# Substitutions in a minibinder against 5-formyltetrahydrofolate cyclo-ligase

The target was 5-formyltetrahydrofolate cyclo-ligase from a Halanaerobiaceae bacterium.

Target sequence: MSTKELLRNKYLDIRAGFSTEKIVEISREIKDHFFKLGIVEKSQNFLLYHSFGKEIITHELIEGLYEREKDVYLPYVVKEEKALKISKLGKDDPMVAGVFGIKEPLKKEDIPANRMDIIVVPGLLFDKNGYRIGYGGGYYDRLLKRIEDRIITIGLCFEDFLQESLPVEEYDIPVKIIISEKRVLYVGGGEY

Starting binder sequence: SAEEVLERLRQLVEAIKQGDDSAVPEFVALVNENMAGFTDDEQARAYRLLELARYDYLESDPQ

Predicted starting complex, target first:
């Protein structure tokens, strides 16, 4: 079993023990940090995952973006292509349960990732250099490999899951910003 | 019973790990039908299985 697999198994077990109340509280602190970012105020096109289970909750982020008249996009998996595709989701647009009950847009589009201003990237663990251990299958790494440098990538992370360093492979793509309940970490030290 | 559902969920995780994507709809249906009736411990066990199933599914090659 690889070092990445061992870390994933350990932290999935730790996270499975978190109460709903803890996850909600942490997620709201992360939301507060998110909307205080100047880059969020300046941006229009946001790709976010729709959270489920014990993930950091994105539902109130999405609602807050609609309240601020921002455009929201969701990914959906196309396993046959080993790819994430992107659809716009309007506030009243219908969703369906996709794989594992994860909500995805009913309307399936293939909007280019380079249309986004901000991409919120899911992950179980992040390190202080912006690397993550995430879903498996490399879906976000393939997406992130193709985006322009101007696009800001944000990881959401429990502070206790933020590592000094993770095992990194040659084609792993780091995020630019990590938000935990306690802080905003700018990878490389600069603000955007 | 809850133990019978959890045991079936484990079997479905193993099937997904072996590349049987047809096990995914049954897994999801069982979780949706039973989660609200589980105790906190049973819910934690079910969520752990769901995260394993998702990981195995995304790691597997398309059929």
């Amino acid at each position: 079993m690889s070092t990445k697999e061992l870390l994933r198994n350990k932290y999935l077990d730790i996270r499975a023990g978190f109460s709903t109340e803890k996850i909600v509280e942490i997620s709201r602190e992360i939301k507060d940090h998110f909307f205080k970012l100047g880059i969020v105020e300046k941006s229009q096109n946001f790709l976010l995952y729709h959270s489920f289970g014990k993930e950091i909750i994105t539902h109130e982020l999405i609602e807050g973006l609609y309240e601020r008249e921002k455009d929201v996009y969701l990914p959906y998996v196309v396993k046959e292509e080993k790819a994430l595709k992107i659809s716009k989701l309007g506030k009243d647009d219908p969703m369906v349960a996709g794989v594992f009950g994860i909500k995805e847009p009913l309307k399936k589009e293939d909007i280019p990732a380079n249309r986004m201003d901000i991409i919120v990237v899911p992950g179980l663990l992040f390190d202080k250099n912006g690397y993550r251990i995430g879903y498996g299958g490399g879906y976000y790494d393939r997406l992130l490999k193709r985006i322009e440098d101007r696009i800001i990538t944000i990881g959401l992370c429990f502070e206790d899951f933020l590592q000094e360093s993770l095992p990194v492979e040659e084609y792993d793509i780091p995020v630019k910003i990590i938000i935990s309940e306690k802080r905003v970490l700018y990878v490389g030290g600069g603000e955007y | 019973s809850a133990e019978e559902v959890l045991e079936r969920l484990r079997q479905l995780v193993e099937a997904i790990k072996q590349g049987d994507d047809s096990a995914v709809p049954e897994f999801v249906a069982l979780v949706n039908e039973n989660m609200a009736g589980f105790t906190d411990d049973e819910q934690a066990r079910a969520y752990r299985l769901l995260e394993l199933a998702r990981y195995d599914y995304l790691e597997s090659d398309p059929q």

All structures and effects on binding were predicted computationally, not measured.

(1) The first variant, with asparagine in place of binder Gln18 and histidine in place of binder Arg54, ranked level with the starting sequence, which remained the working design. Position 18, in helix 1, had no stable target contact in either form. In helix 3, Arg54 had lain against target Phe52, Phe100, Ile102 and Tyr135 and formed a salt bridge with target Glu55. The shorter histidine kept only the Phe100 and Ile102 contacts, suggesting that the salt bridge was dispensable.

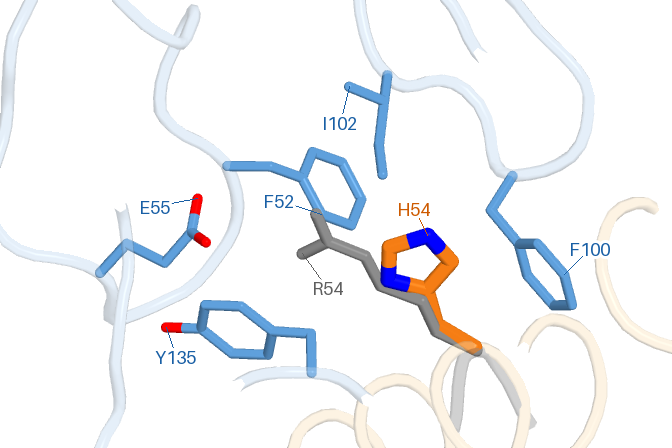
Histidine (orange) in place of binder Arg54 (gray), with target Phe52, Glu55, Phe100, Ile102 and Tyr135 in blue. The close-ups each come from a single predicted structure, whose polar contacts are dashed; the discussion ignores those that don't recur across predictions.

(2) Tyrosine in place of Arg48 and leucine in place of Glu59, both in binder helix 3, were together predicted to be neutral and were not kept. Tyr48 stayed against target Leu12 and Asp13 but lost the salt bridge to the latter. Leu59 lost contact with target Gly136 and, lacking a polar side chain, only grazed target Gly137, whose backbone the glutamate had hydrogen-bonded.

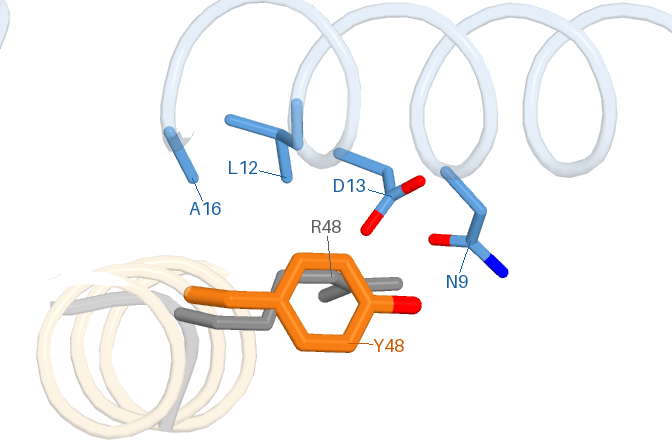
Tyrosine in place of binder Arg48, near target Leu12 and Asp13.

(3) With tyrosine in place of Arg54, the binder scored about the same as the working design, which was retained. The ring preserved the contacts with target Phe52, Phe100, Ile102 and Tyr135 without the salt bridge to target Glu55. This largely aromatic patch appeared to accept a ring as readily as the long arginine side chain.

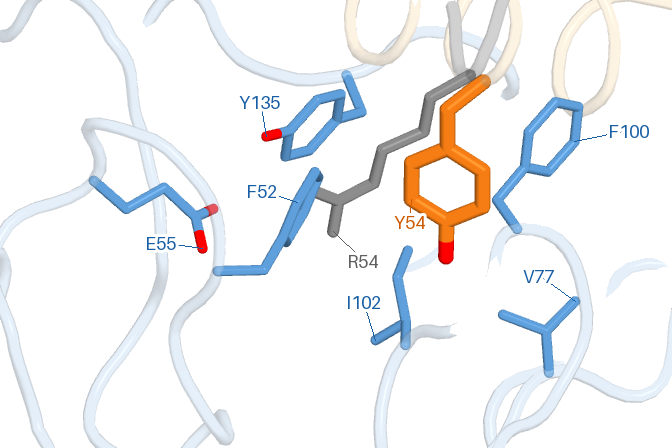
Tyrosine in place of binder Arg54, among target Phe52, Glu55, Phe100, Ile102 and Tyr135.

(4) Glutamine in place of binder Glu59 left predicted binding essentially unchanged and was not adopted. The amide maintained both the contact with target Gly136 and the hydrogen bond to the backbone of target Gly137, so a negative charge seemed unnecessary here. Nearby, binder Asp61 gained a salt bridge with target Lys82.

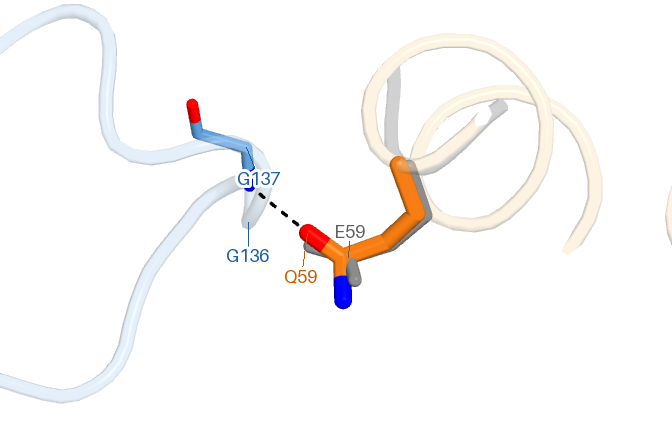
Glutamine in place of binder Glu59, beside target Gly136 and Gly137.

(5) A binder with lysine in place of Arg54 and glutamine in place of Leu58 underperformed in silico and was discarded. Lys54 lost the interactions with target Tyr135 and Glu55. Gln58, also in helix 3, still touched target Tyr139 and reached target Gly136, but gave up the contact with target Val77 and a backbone hydrogen bond to target Lys82. Because position 54 had tolerated similar losses, removing the hydrophobic leucine was the likelier cause, although it was not tested alone.

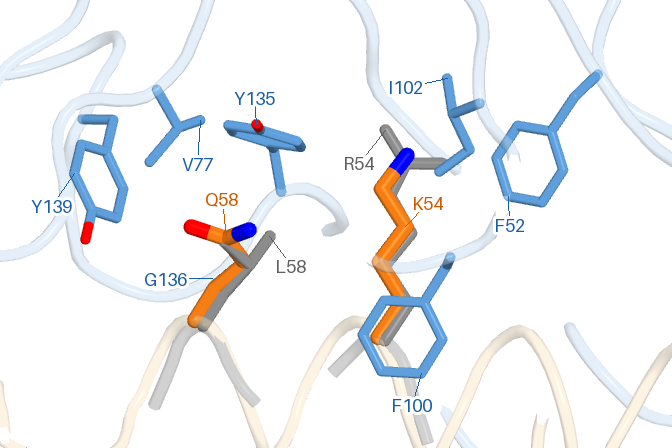
Lysine in place of binder Arg54 and glutamine in place of binder Leu58, with target Phe52, Val77, Phe100, Tyr135 and Tyr139.

(6) Glutamate in place of binder Asp21, combined with valine in place of binder Leu50, ranked about the same as the working design and was not carried forward. Both substitutions conserved the original chemistry: Glu21, in helix 2, kept the salt bridge with target Lys79, and Val50, in helix 3, stayed against target Phe52. Elsewhere, a new salt bridge from binder Lys17 to target Glu5 may have been offset by binder Glu51 approaching the like-charged target Glu55.

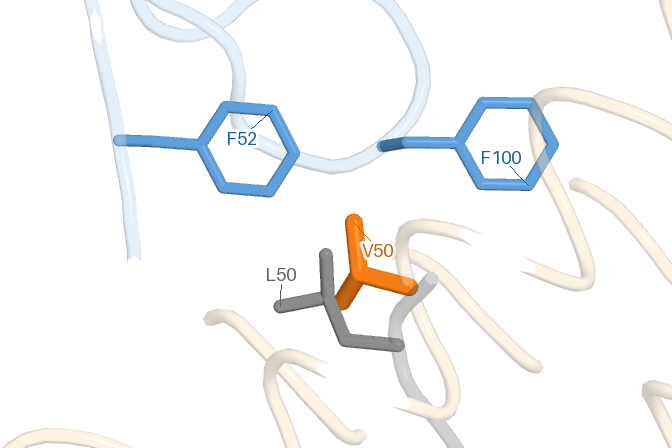
Valine in place of binder Leu50, near target Phe52 and Phe100.

(7) With phenylalanine in place of Arg48, the binder was predicted to bind better, and it became the working design. Phe48 retained the contacts with target Leu12 and Asp13 while losing the salt bridge to Asp13. No new contact explained the gain, though a nonpolar ring may have covered Leu12 more effectively. The similar tyrosine had brought no gain in variant 2, where its hydroxyl or the accompanying Leu59 could have cancelled one.

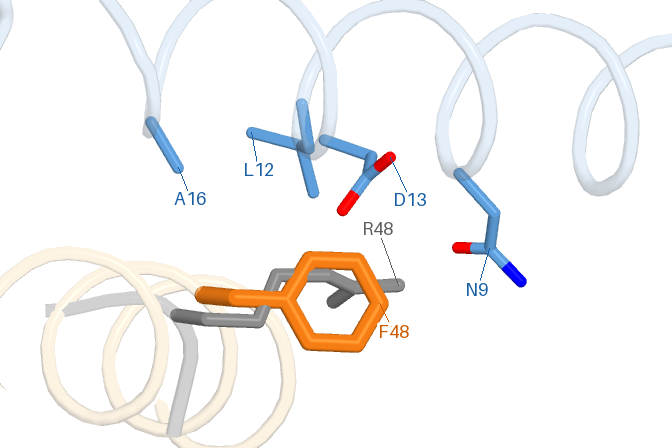
Phenylalanine in place of binder Arg48, with target Asn9, Leu12, Asp13 and Ala16.

(8) Histidine in place of Tyr47 and tryptophan in place of Tyr57, in binder helix 3, were jointly predicted to be neutral and were set aside. His47 lay against target Gly53 and Lys54, as the tyrosine had. Trp57 preserved the contacts with target Lys79, Val99 and Phe100 and the backbone hydrogen bond to Lys79. Its larger ring also reached target Val77, with no evident benefit.

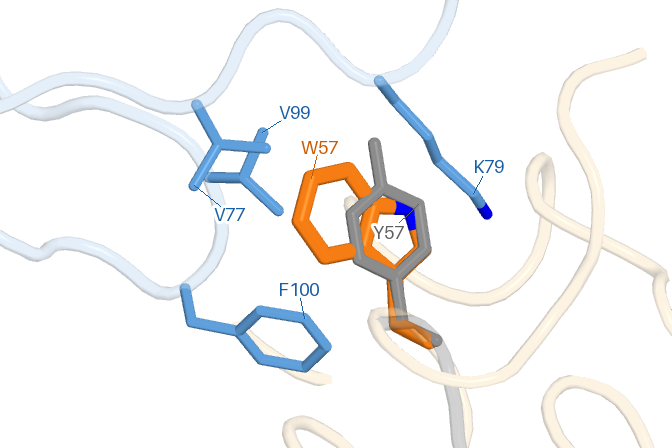
Tryptophan in place of binder Tyr57, among target Val77, Lys79, Val99 and Phe100.

(9) The variant with arginine in place of binder Val24 and leucine in place of binder Glu59 scored below the working design and was dropped. Arg24, in helix 2, still touched target Phe100, but binder Asp21 lost its salt bridge with target Lys79. Leu59 again forfeited the hydrogen bond to target Gly137. A positive charge near Phe100 and Lys79 was plausibly unfavorable, but the effects of the two substitutions could not be separated.

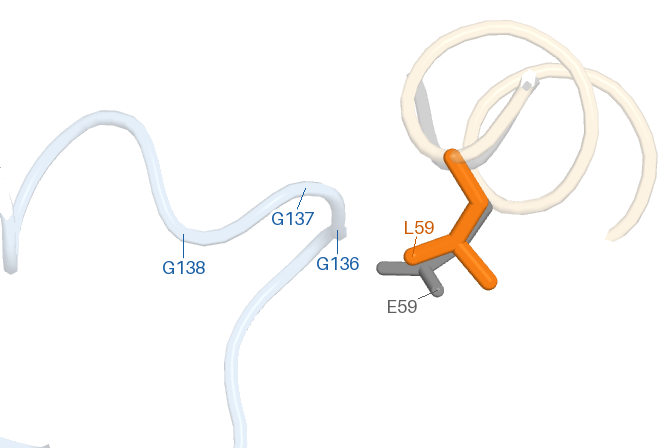
Leucine in place of binder Glu59, beside target Gly136, Gly137 and Gly138.

(10) Methionine in place of binder Ala53 was predicted to be deleterious, so alanine was retained. Both residues contacted target Phe100 from helix 3. With methionine, binder Phe27 lost its contact with that ring, while binder Val24 gained one with target Val99. The longer side chain may have crowded the space that Phe100 occupied between binder helices 2 and 3.

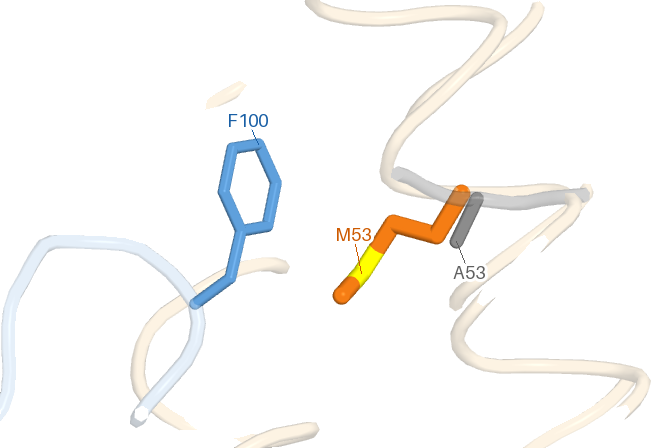
Methionine in place of binder Ala53, next to target Phe100.

(11) A binder with lysine in place of Phe48 and glycine in place of Glu51 outperformed the working design in silico, and both substitutions were carried forward. Lys48 stayed against target Leu12 and Asp13 and restored the salt bridge to Asp13. Glu51 had contacted Leu12, formed a salt bridge with target Arg15 and made a backbone hydrogen bond to target Arg8, whereas glycine only brushed Leu12. Meanwhile, binder Tyr47 reached target Ala16 and binder Tyr55 hydrogen-bonded to Arg8, although binder Phe27 and Arg54 lost contact with target Phe100. Glycine usually destabilizes helices, but removing a side chain may have let helix 3 settle more favorably against the target. Neither substitution could be credited alone.

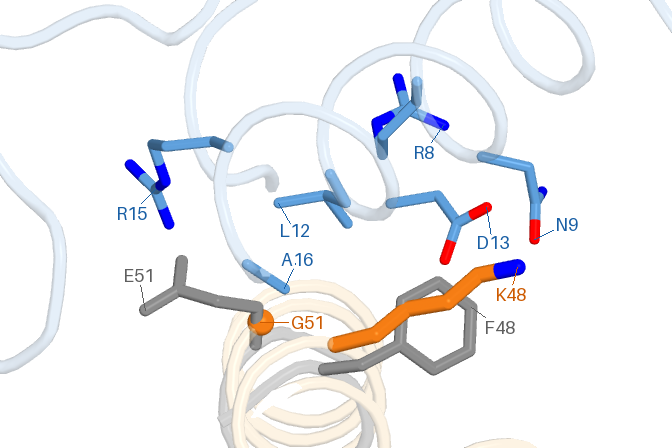
Lysine in place of binder Phe48 and glycine in place of binder Glu51, with target Arg8, Leu12, Asp13, Arg15 and Ala16.

(12) Methionine in place of binder Lys48, together with arginine in place of binder Ala53, ranked far worse and was rejected. The binder could not be placed reliably on the target, so its new contacts were unknown. Methionine could not have reproduced the salt bridge with target Asp13, but the uncharged Phe48 had been acceptable. A bulky, charged residue where alanine had met target Phe100 was therefore the more plausible cause, in keeping with variant 10, though this remained an inference.

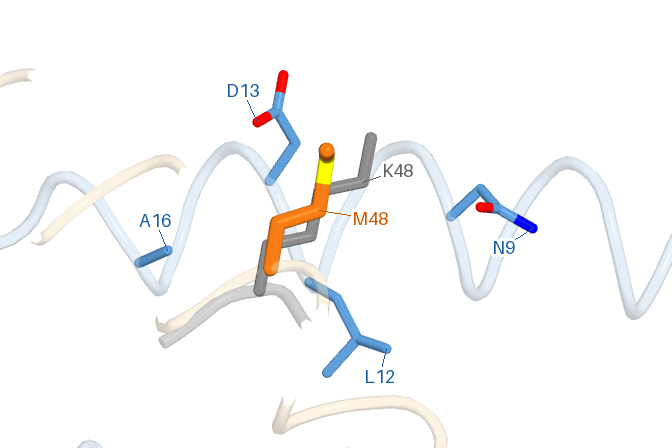
Methionine in place of binder Lys48, with the variant overlaid on the working design's pose near target Leu12 and Asp13.

(13) With phenylalanine in place of Val28, in helix 2, the binder was predicted to bind worse, and valine was kept. The ring maintained the contact with target Phe100 and added one with target Gly101, while binder Phe27 and Arg54 regained contact with Phe100. These additions did not explain the decline; the larger residue may have strained the local packing.

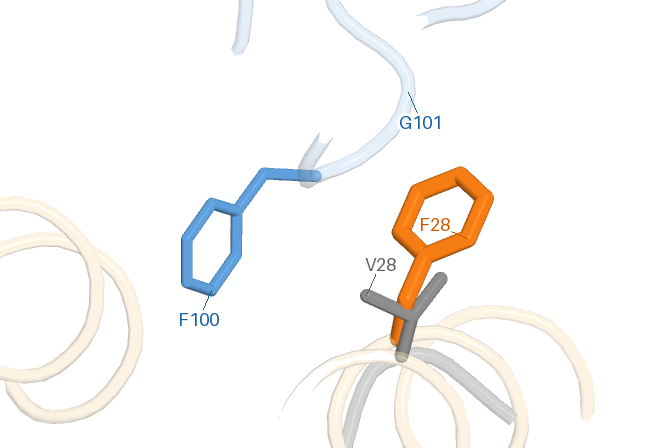
Phenylalanine in place of binder Val28, beside target Phe100 and Gly101.

(14) Phenylalanine in place of binder Ala44 scored far below the working design and was not kept. Ala44, in helix 3, had touched only target Ala16. The ring extended to target Asp13 and Gly17 as well, while binder Lys48 lost contact with target Leu12. A rigid, nonpolar group beside the Asp13 carboxylate may have disturbed the fit between the binder and target helices.

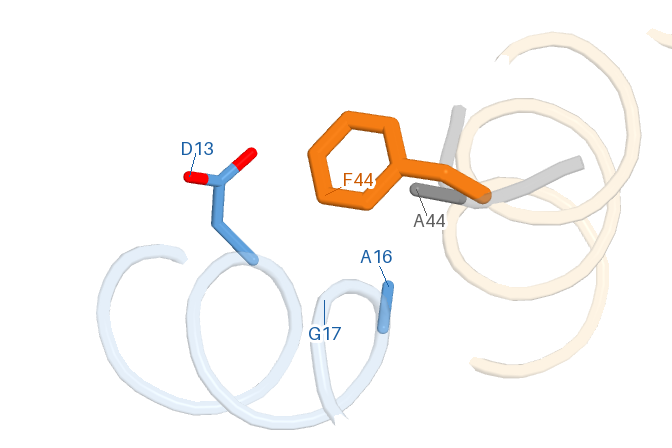
Phenylalanine in place of binder Ala44, with target Asp13, Ala16 and Gly17.

(15) Glutamine in place of binder Ala44 was predicted to be beneficial and entered the working design. It kept the contact with target Ala16, reached target Gly17 and hydrogen-bonded to both the side chain and the backbone of target Asp13. Elsewhere, binder Lys17 lost a salt bridge with target Glu5. Since phenylalanine had reached the same target residues with the opposite outcome, the gain probably came from the flexible, hydrogen-bonding side chain and not simply from added size.

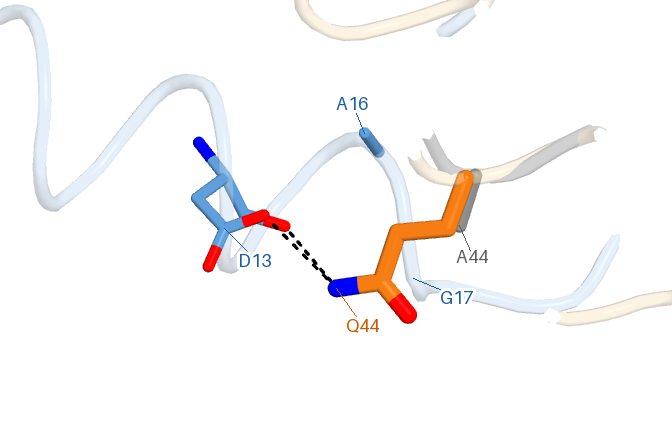
Glutamine in place of binder Ala44, with target Asp13, Ala16 and Gly17.

(16) Valine in place of binder Tyr55, in helix 3, ranked on a par with the working design and was not adopted. Valine still touched target Arg8 and Tyr135 but lost the hydrogen bond to Arg8 and the contact with target Gly136. Binder Arg54 also parted from target Ile102. Binder Glu59 exchanged its hydrogen bond to target Gly137 for a salt bridge with Arg8, which may have compensated.

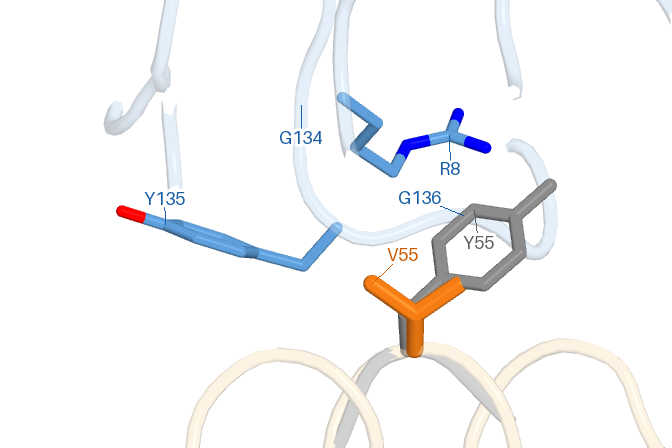
Valine in place of binder Tyr55, near target Arg8, Tyr135 and Gly136.

(17) Histidine in place of binder Tyr55 and tryptophan in place of binder Tyr57 made no appreciable difference in silico, leaving the working design unchanged. His55 reproduced the hydrogen bond to target Arg8 and the contacts with target Arg8, Tyr135 and Gly136. Trp57 preserved the tyrosine's interactions and added target Val77, as in variant 8. Both sites appeared to tolerate a different aromatic ring.

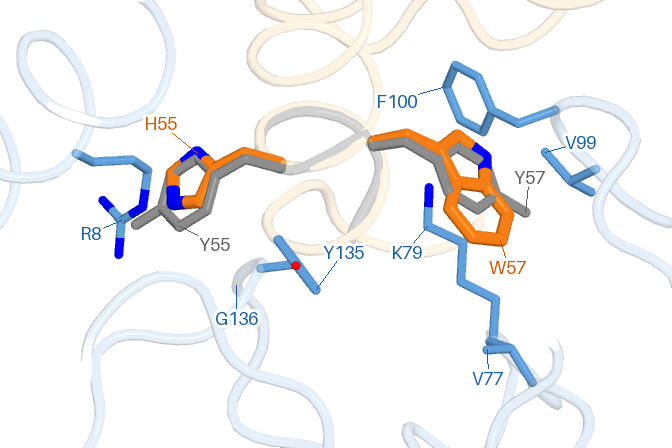
Histidine in place of binder Tyr55 and tryptophan in place of binder Tyr57, with target Arg8, Val77, Lys79, Phe100 and Tyr135.

The best design overall was variant 15, which ranked far better than the starting binder and had a confidently predicted interface. Relative to the start, it carried glutamine in place of Ala44, lysine in place of Arg48 and glycine in place of Glu51.

Final binder sequence: SAEEVLERLRQLVEAIKQGDDSAVPEFVALVNENMAGFTDDEQQRAYKLLGLARYDYLESDPQ

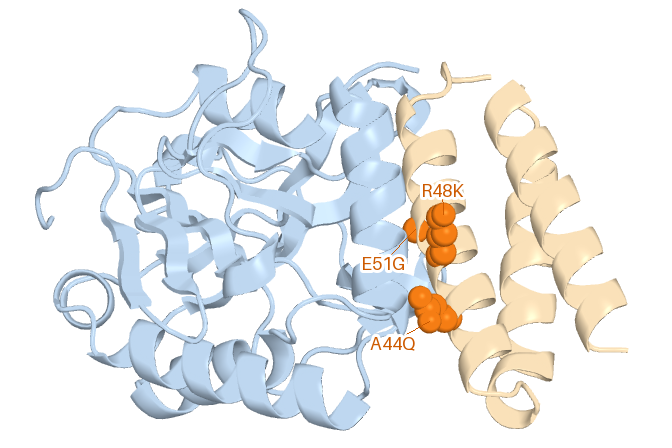
The final complex, with the target in pale blue, the binder in pale orange and the side chains that differ from the start as orange spheres.

The predictions favored an interface carried mainly by binder helix 3, and every gain arose where it faced the target helix bearing Leu12, Asp13 and Ala16. At binder position 44, they favored a flexible polar residue able to hydrogen-bond to Asp13 and strongly disfavored phenylalanine. Position 48 suited a side chain large enough to cover Leu12 and Asp13: phenylalanine or, better still, lysine paired with glycine at 51. The Lys48 salt bridge was absent from the final model, so charge pairing there did not appear essential.

Around target Phe100, the predictions favored small nonpolar residues, namely binder Val24, Val28 and Ala53. Every variant with added bulk or charge at these positions ranked worse, although the arginines were tested only alongside other substitutions. More tentatively, they favored a hydrophobic binder Leu58 against target Val77 and Tyr139, an acidic residue at binder position 21 facing target Lys79, and glutamate or glutamine at binder position 59 near the backbone of target Gly137. Binder positions 47, 50, 54, 55 and 57 tolerated aromatic or aliphatic replacements that preserved at least part of their packing. Enlarging a side chain merely to add contacts was not a dependable route to better predicted binding.